The target is a TumE family protein of a toxin-antitoxin system from Thermodesulfobacteriales, possibly a single domain of the full protein. Its binding site is a set of strands and neighbouring loops where exposed aromatic side chains lie among lysines and arginines.

Target sequence: MFYKLVKQFESIIKEYKIKDYVKFGTAQKLIAEIKFIDDSVLYIKEYIFTDGRRKYAFHWQNKKGQMIIRWDNSPHHSYLKTFPHHKHLGGEIQESKEIYLPEIFNFIYKRISNLKNGAET

Starting design, an 85-residue minibinder: QPKSAEKLFPLEFGYKLSPKQRSYVEKLVSIAAGEKDDGDGDDGGEDKVEKAFAKLKTDAEKAAFLAREFPAVAKQLAEAIRAEQ

Folding the sequences together gives this model.
């Protein structure tokens, strides 16, 4: 999955690093970083535990290190309809469905492509 | 019949794990340590688990650590190891 996504979105990817990848049966751990052509960075944490539970944190920040958006499912925001899934945007905690890496890559692709189009005008 | 990895680990593996079994314990601790991650990117809990595991010197201690801290995971590993024998 991860390698196929990097290949699919290679036009916006400057470099990537898999910091840790561990697999045991259906259980797995992925810790990775992707630097995009605009020098923004996506930090990836994704776990599948032995009981099938999924835990994730996807943190996208600009070249200055400021958070653009973060998606995670940490159980800190029980008041949300989408609990435990949520996103951090504009200093706020907002509702988010459970999200997966393909959706994250597509979101970032659209944002970076819009900046390139604007710069060309 | 006992299903607890804690009970079966010390009796059946003694004080030594094969290199393959040791690798399994290490992989499972690495994955399971993620349960201690609070999700905010600054992870003291996961580091504490991995550091405590790294200080253990014997295979018996490592197997007991897994069985104590992650009993369901230890049970799965014990069953997998037994199936290879």
């Amino acid at each position: 999955m991860f390698y196929k996504l990097v290949k699919q979105f290679e036009s916006i990817i400057k470099e990537y690093k898999i910091k840790d990848y561990v697999k045991f049966g259906t259980a797995q751990k992925l810790i990775a970083e992707i630097k995009f052509i605009d020098d923004s960075v996506l930090y990836i944490k994704e776990y599948i535990f032995t009981d099938g539970r999924r835990k994730y944190a996807f943190h996208w920040q600009n070249k200055k290190g400021q958070m653009i958006i973060r998606w995670d499912n940490s159980p800190h925001h029980s008041y949300l309809k989408t609990f435990p899934h949520h996103k951090h945007l504009g200093g706020e905690i907002q509702e988010s469905k459970e999200i997966y890496l393909p959706e994250i890559f597509n979101f970032i692709y659209k944002r970076i492509s819009n900046l390139k189009n604007g710069a060309e005008t | 019949q006992p299903k607890s990895a804690e009970k079966l680990f010390p009796l059946e593996f003694g004080y030594k794990l094969s290199p393959k079994q040791r690798s399994y314990v290490e992989k499972l601790v690495s994955i399971a340590a993620g349960e201690k991650d609070d999700g905010d990117g600054d992870d003291g809990g996961e580091d504490k688990v991995e550091k405590a595991f790294a200080k253990l010197k014997t295979d018996a201690e490592k197997a007991a650590f897994l069985a104590r801290e992650f009993p369901a995971v230890a049970k799965q590993l014990a069953e997998a190891i037994r199936a290879e024998q």

The binder lays its first helix across target V22, F24 and F49, while the acidic loop that follows reaches toward target K45, K55, R70 and H76. Each round mutates the baseline, the best design so far. All structures and binding effects here are computed, and only experiments could confirm them.

The first round makes I31L, and predicted affinity decreases. The binder's isoleucine, in the first helix, rests against target V22, A27 and Q28, whereas leucine yields no reliable bound model. The two are equal in size, which suggests that shape matters here.

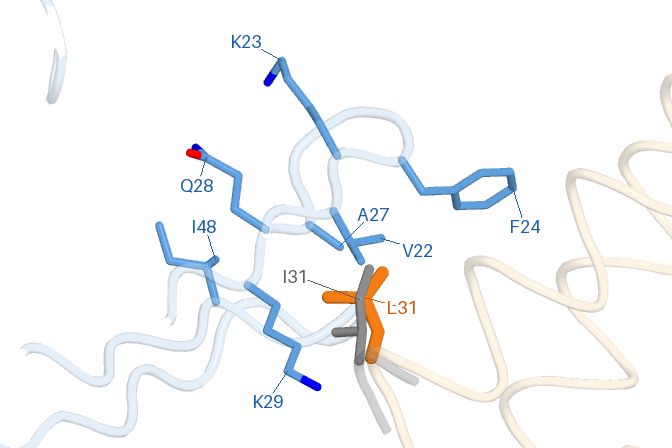
I31L near target V22, A27 and Q28, with the old side chain gray, the new one orange and target residues blue. Each close-up shows one of several predicted models, with close polar atoms joined by dashes; the text follows the consensus of the predictions, so the two can differ.

With L28K+D40E, predicted binding is weaker. Binder L28 lies against target F24, and loop residue D40 only grazes target R70. The mutant cannot be placed with confidence. A charge beside an aromatic patch is a plausible cost, but the two mutations cannot be separated.

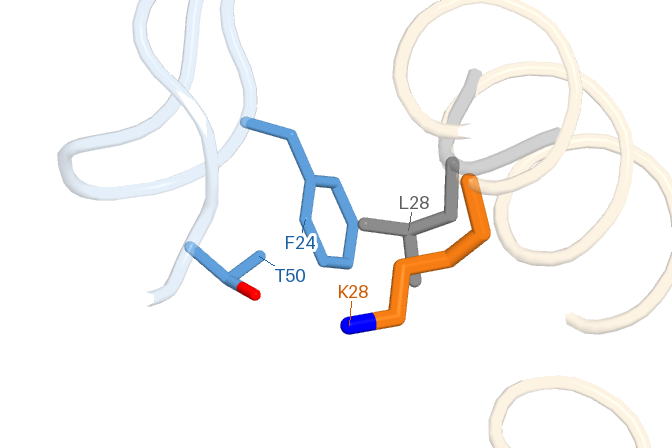
L28K with target F24 and T50.

I31V comes out behind in the prediction, again without a dependable bound structure. Valine keeps isoleucine's branching but lacks one carbon. Taken with leucine, this suggests that the patch at target V22, A27 and Q28 needs both the reach and the shape of isoleucine.

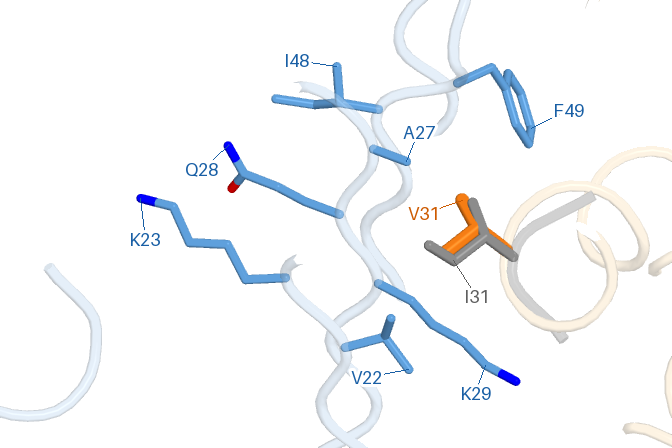
I31V with target V22, A27, Q28 and F49.

E35W is expected to hurt. The binder's glutamate, near the end of the first helix, leans on target F49 and forms a salt bridge with target R53. Tryptophan leaves the binding mode uncertain, perhaps because its rigid rings are too bulky for this spot.

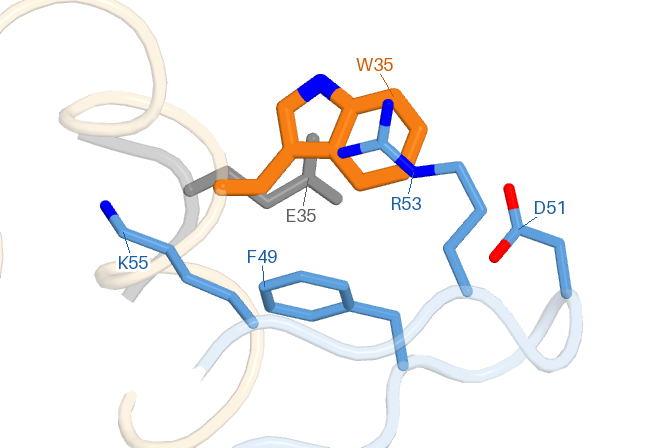
E35W with target F49, R53 and K55.

Under D38W+E50F, the modelled interaction gets weaker. Binder position 38 trades a backbone hydrogen bond with target H76 for contact with target K55, N73, S74 and P75. In the second helix, F50 gives up the salt bridge to target K29 and finds no lasting partner. Binder S30 also loses its backbone hydrogen bond to K29, and binder D37 and E46 lose their salt bridges. The new packing apparently fails to repay these losses, though neither mutation can be blamed alone.

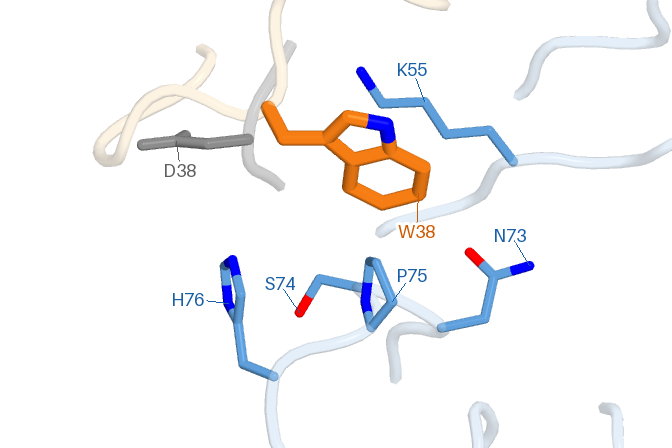
D38W with target K55, S74, P75 and H76.

E35L leaves predicted affinity about the same, and the baseline stays. Leucine keeps the contact with target F49 but cannot pair with target R53. That salt bridge therefore seems replaceable, provided a side chain of moderate size still covers the ring.

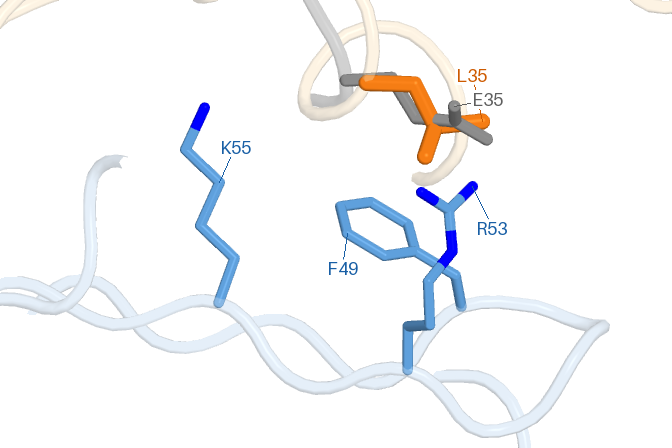
E35L with target F49, R53 and K55.

K36E lowers predicted affinity. The binder's lysine, at the end of the first helix, has no persistent target partner, and glutamate only brushes target K55. Binder I31 gains contact with target F49, but binder S30 loses its backbone hydrogen bond to target K29, and binder D40 comes close to the like-charged target D72. The cost may be indirect, through a shift in the already acidic loop.

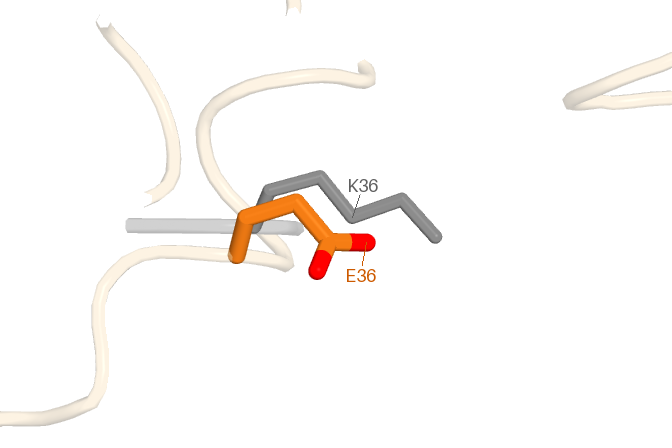
K36E, with no target residue near enough to draw.

With G34D, predicted binding is much weaker. The binder's glycine, in the first helix, makes a backbone hydrogen bond to target K55, and aspartate gives no trustworthy complex. Although lysines are nearby, there is probably too little room for the new side chain.

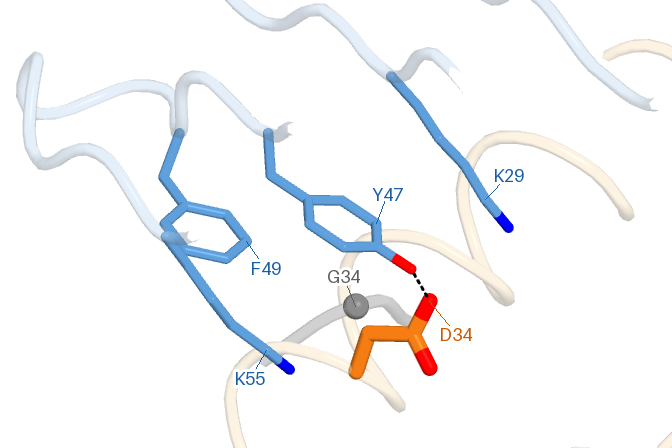
G34D with target K29, Y47, F49 and K55.

S30D falls behind in the prediction. The binder's serine hydrogen-bonds to target K29, with both side-chain and backbone interactions. Aspartate could in principle pair with that lysine, yet no convincing bound model emerges. Repulsion from nearby target D20 is one possible reason.

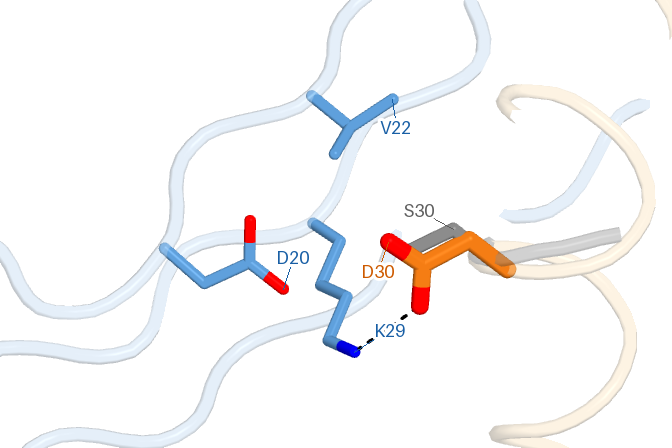
S30D with target D20, V22 and K29.

G34A brings a large decrease in predicted affinity. Where glycine bonds to target K55 through the backbone, adding just a methyl group leaves the binder's placement unresolved. The helix seems to pass very close to target Y47 and F49.

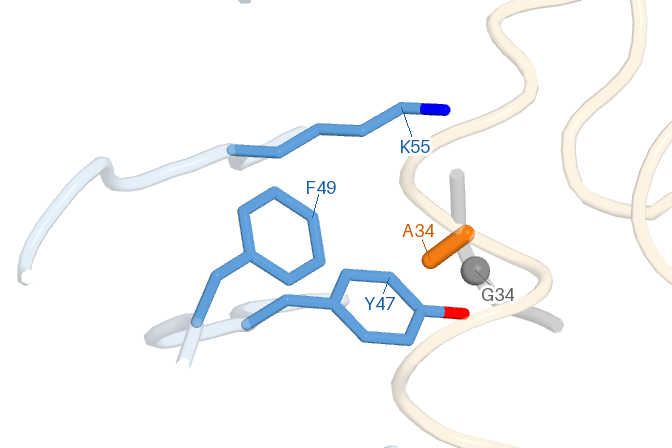
G34A with target Y47, F49 and K55.

With Y24W, predicted affinity increases, and this design becomes the baseline. Both residues, in the binder's first helix, sit against target F24. The partner is unchanged, so the gain plausibly comes from the broader indole covering more of the exposed phenyl ring.

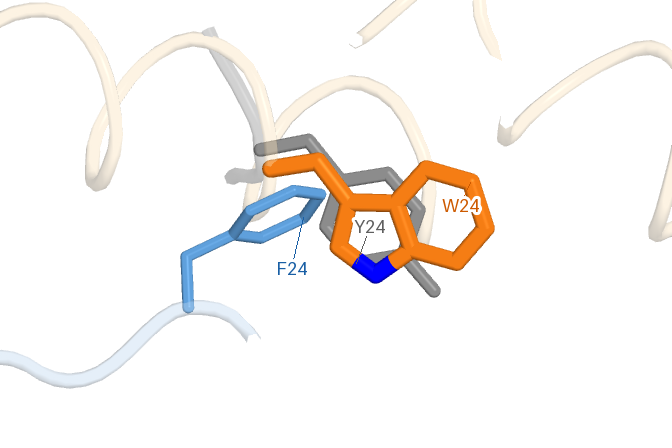
Y24W with target F24.

F65L weakens predicted binding. Neither side chain, in the binder's third helix, makes sustained contact with the target, so the contacts do not explain the result. The smaller residue may support the binder's own fold less well.

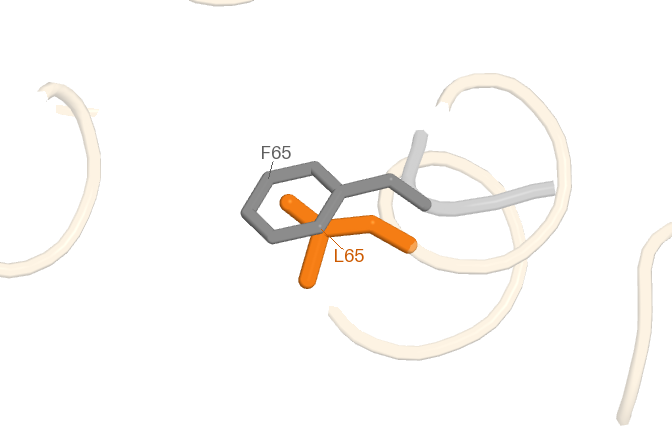
F65L, with no target residue near enough to draw.

G34A, now tried on the baseline carrying W24, comes out behind in the prediction, though less severely than before. Alanine touches target Y47 and F49 and keeps the backbone hydrogen bond to target K55, but binder D37 loses its salt bridge with target K45. Making room for the methyl group may displace the adjoining loop.

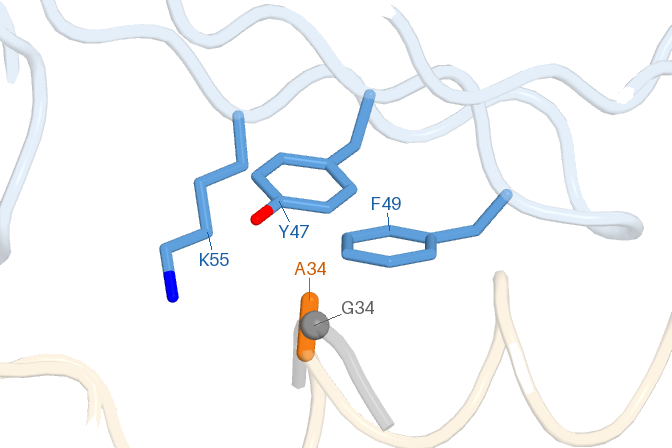
G34A in the W24 design, with target Y47, F49 and K55.

With L28G, the modelled interaction gets much weaker. The binder's leucine covers part of target F24, which glycine scarcely reaches. The loss of nonpolar contact is the likely cause, and glycine may also loosen the helix.

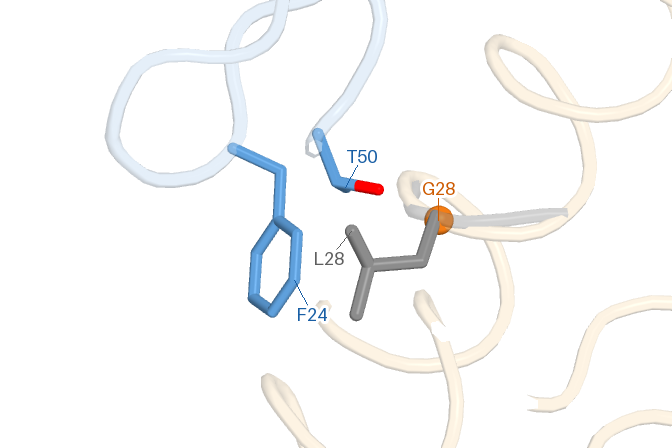
L28G with target F24 and T50.

E12N+E46V comes out ahead in the prediction, and both mutations are carried forward. Binder position 12, in a loop, has no regular target contact before or after. In the second helix, V46 abandons the glutamate's salt bridge to target K29 and hydrogen bond to target Y47. Meanwhile binder I31 gains contact with target F49, and binder S30 loses its backbone hydrogen bond to K29. These changes offer no clear explanation, and neither mutation can take the credit alone.

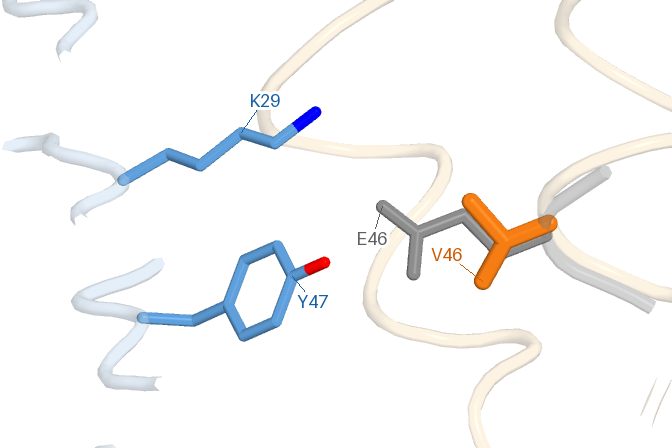
E46V with target K29 and Y47.

L28Q is expected to hurt considerably. Glutamine puts a polar amide where the binder's leucine meets target F24, and no reliable complex results. Alongside the glycine and lysine variants, this suggests that the position needs a side chain both substantial and nonpolar.

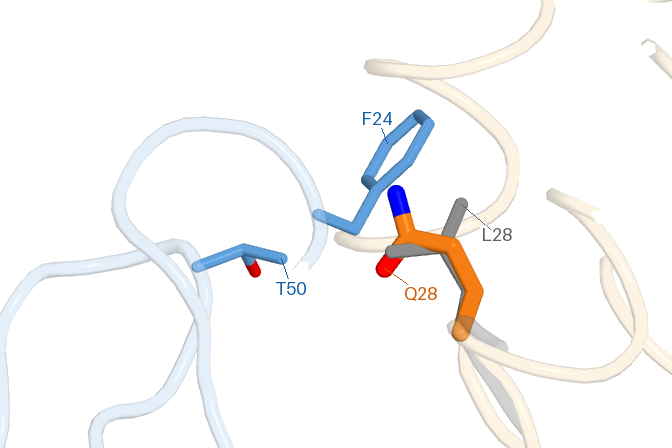
L28Q with target F24 and T50.

With D37M, predicted binding is stronger, and the mutation joins the baseline. This binder loop residue loses its salt bridge to target K45 but keeps its backbone hydrogen bond to target K55. Methionine now lies against target K45, Y47, K55, Y56 and A57, a surface whose rings and lysine stems probably suit a flexible, nonpolar chain.

The neighbours adjust too. Binder D38 replaces its backbone hydrogen bond to target H76 with a side-chain one plus packing, and binder G39 gains a backbone hydrogen bond to target S74. Binder G34 loses its bond to K55, and binder Q76 no longer packs against target T50.

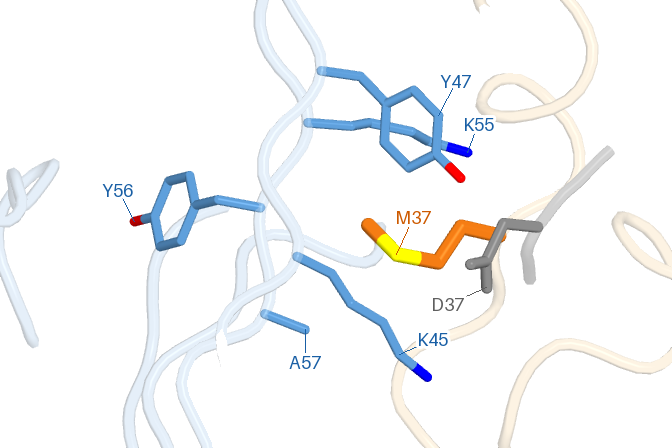
D37M with target K45, Y47, K55, Y56 and A57.

V73D makes little difference to predicted affinity and is not kept. In the binder's fourth helix, valine only skims target T50, whereas aspartate hydrogen-bonds to it. Binder I31 gains contact with target K23, and binder Q76 with target F24 and T50, while binder D43 loses its packing against target K45. The gains and losses may simply cancel.

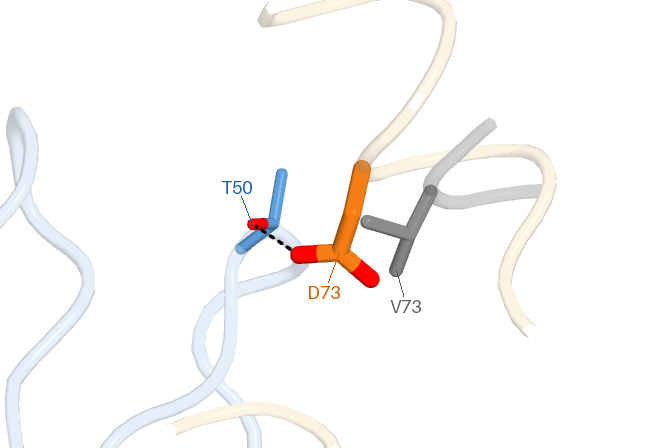
V73D with target T50.

A72K leaves the modelled interaction essentially unchanged, so the baseline stands. Neither residue, also in the binder's fourth helix, engages the target consistently, which fits a position that tolerates a longer, charged side chain.

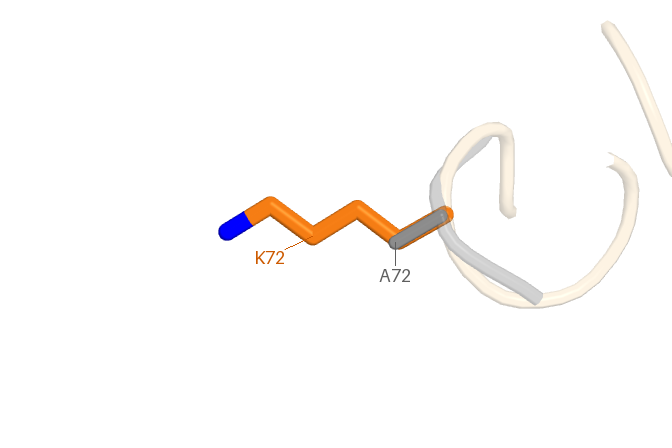
A72K, with no target residue near enough to draw.

The best design carries E12N+Y24W+D37M+E46V. Its predicted binding is much stronger than that of the starting design, and its interface is modelled with confidence.

Final sequence: QPKSAEKLFPLNFGYKLSPKQRSWVEKLVSIAAGEKMDGDGDDGGVDKVEKAFAKLKTDAEKAAFLAREFPAVAKQLAEAIRAEQ

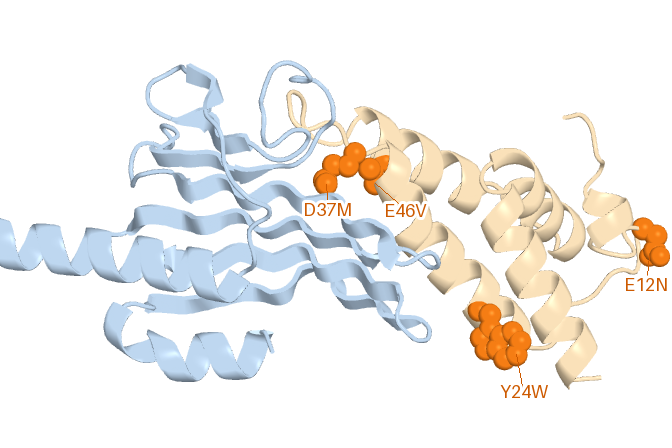
The final complex, with the target pale blue, the binder pale orange and the side chains that differ from the start as orange spheres.

For this target, the predictions favor closely fitted nonpolar contacts along the binder's first helix and the loop after it. Target F24 is best met by a broad aromatic at binder position 24 and leucine at 28, and the patch at target V22, A27 and Q28 by isoleucine at 31. Glycine is preferred at 34, and glutamate or leucine serves at 35 against target F49. At 37, methionine lying among target K45, Y47, K55 and A57 is favored over aspartate and its salt bridge.

Polar contacts surround this core in the final model: binder S30 and E50 with target K29, binder D43 with target K45, and binder D38 and G39 with target H76, R70 and S74. The predictions argue against any added side chain at 34, a polar or tiny residue at 28, leucine or valine at 31, tryptophan at 35, and leucine in place of the binder's F65. They also discourage adding acids at 30 or 36 merely because target lysines are nearby.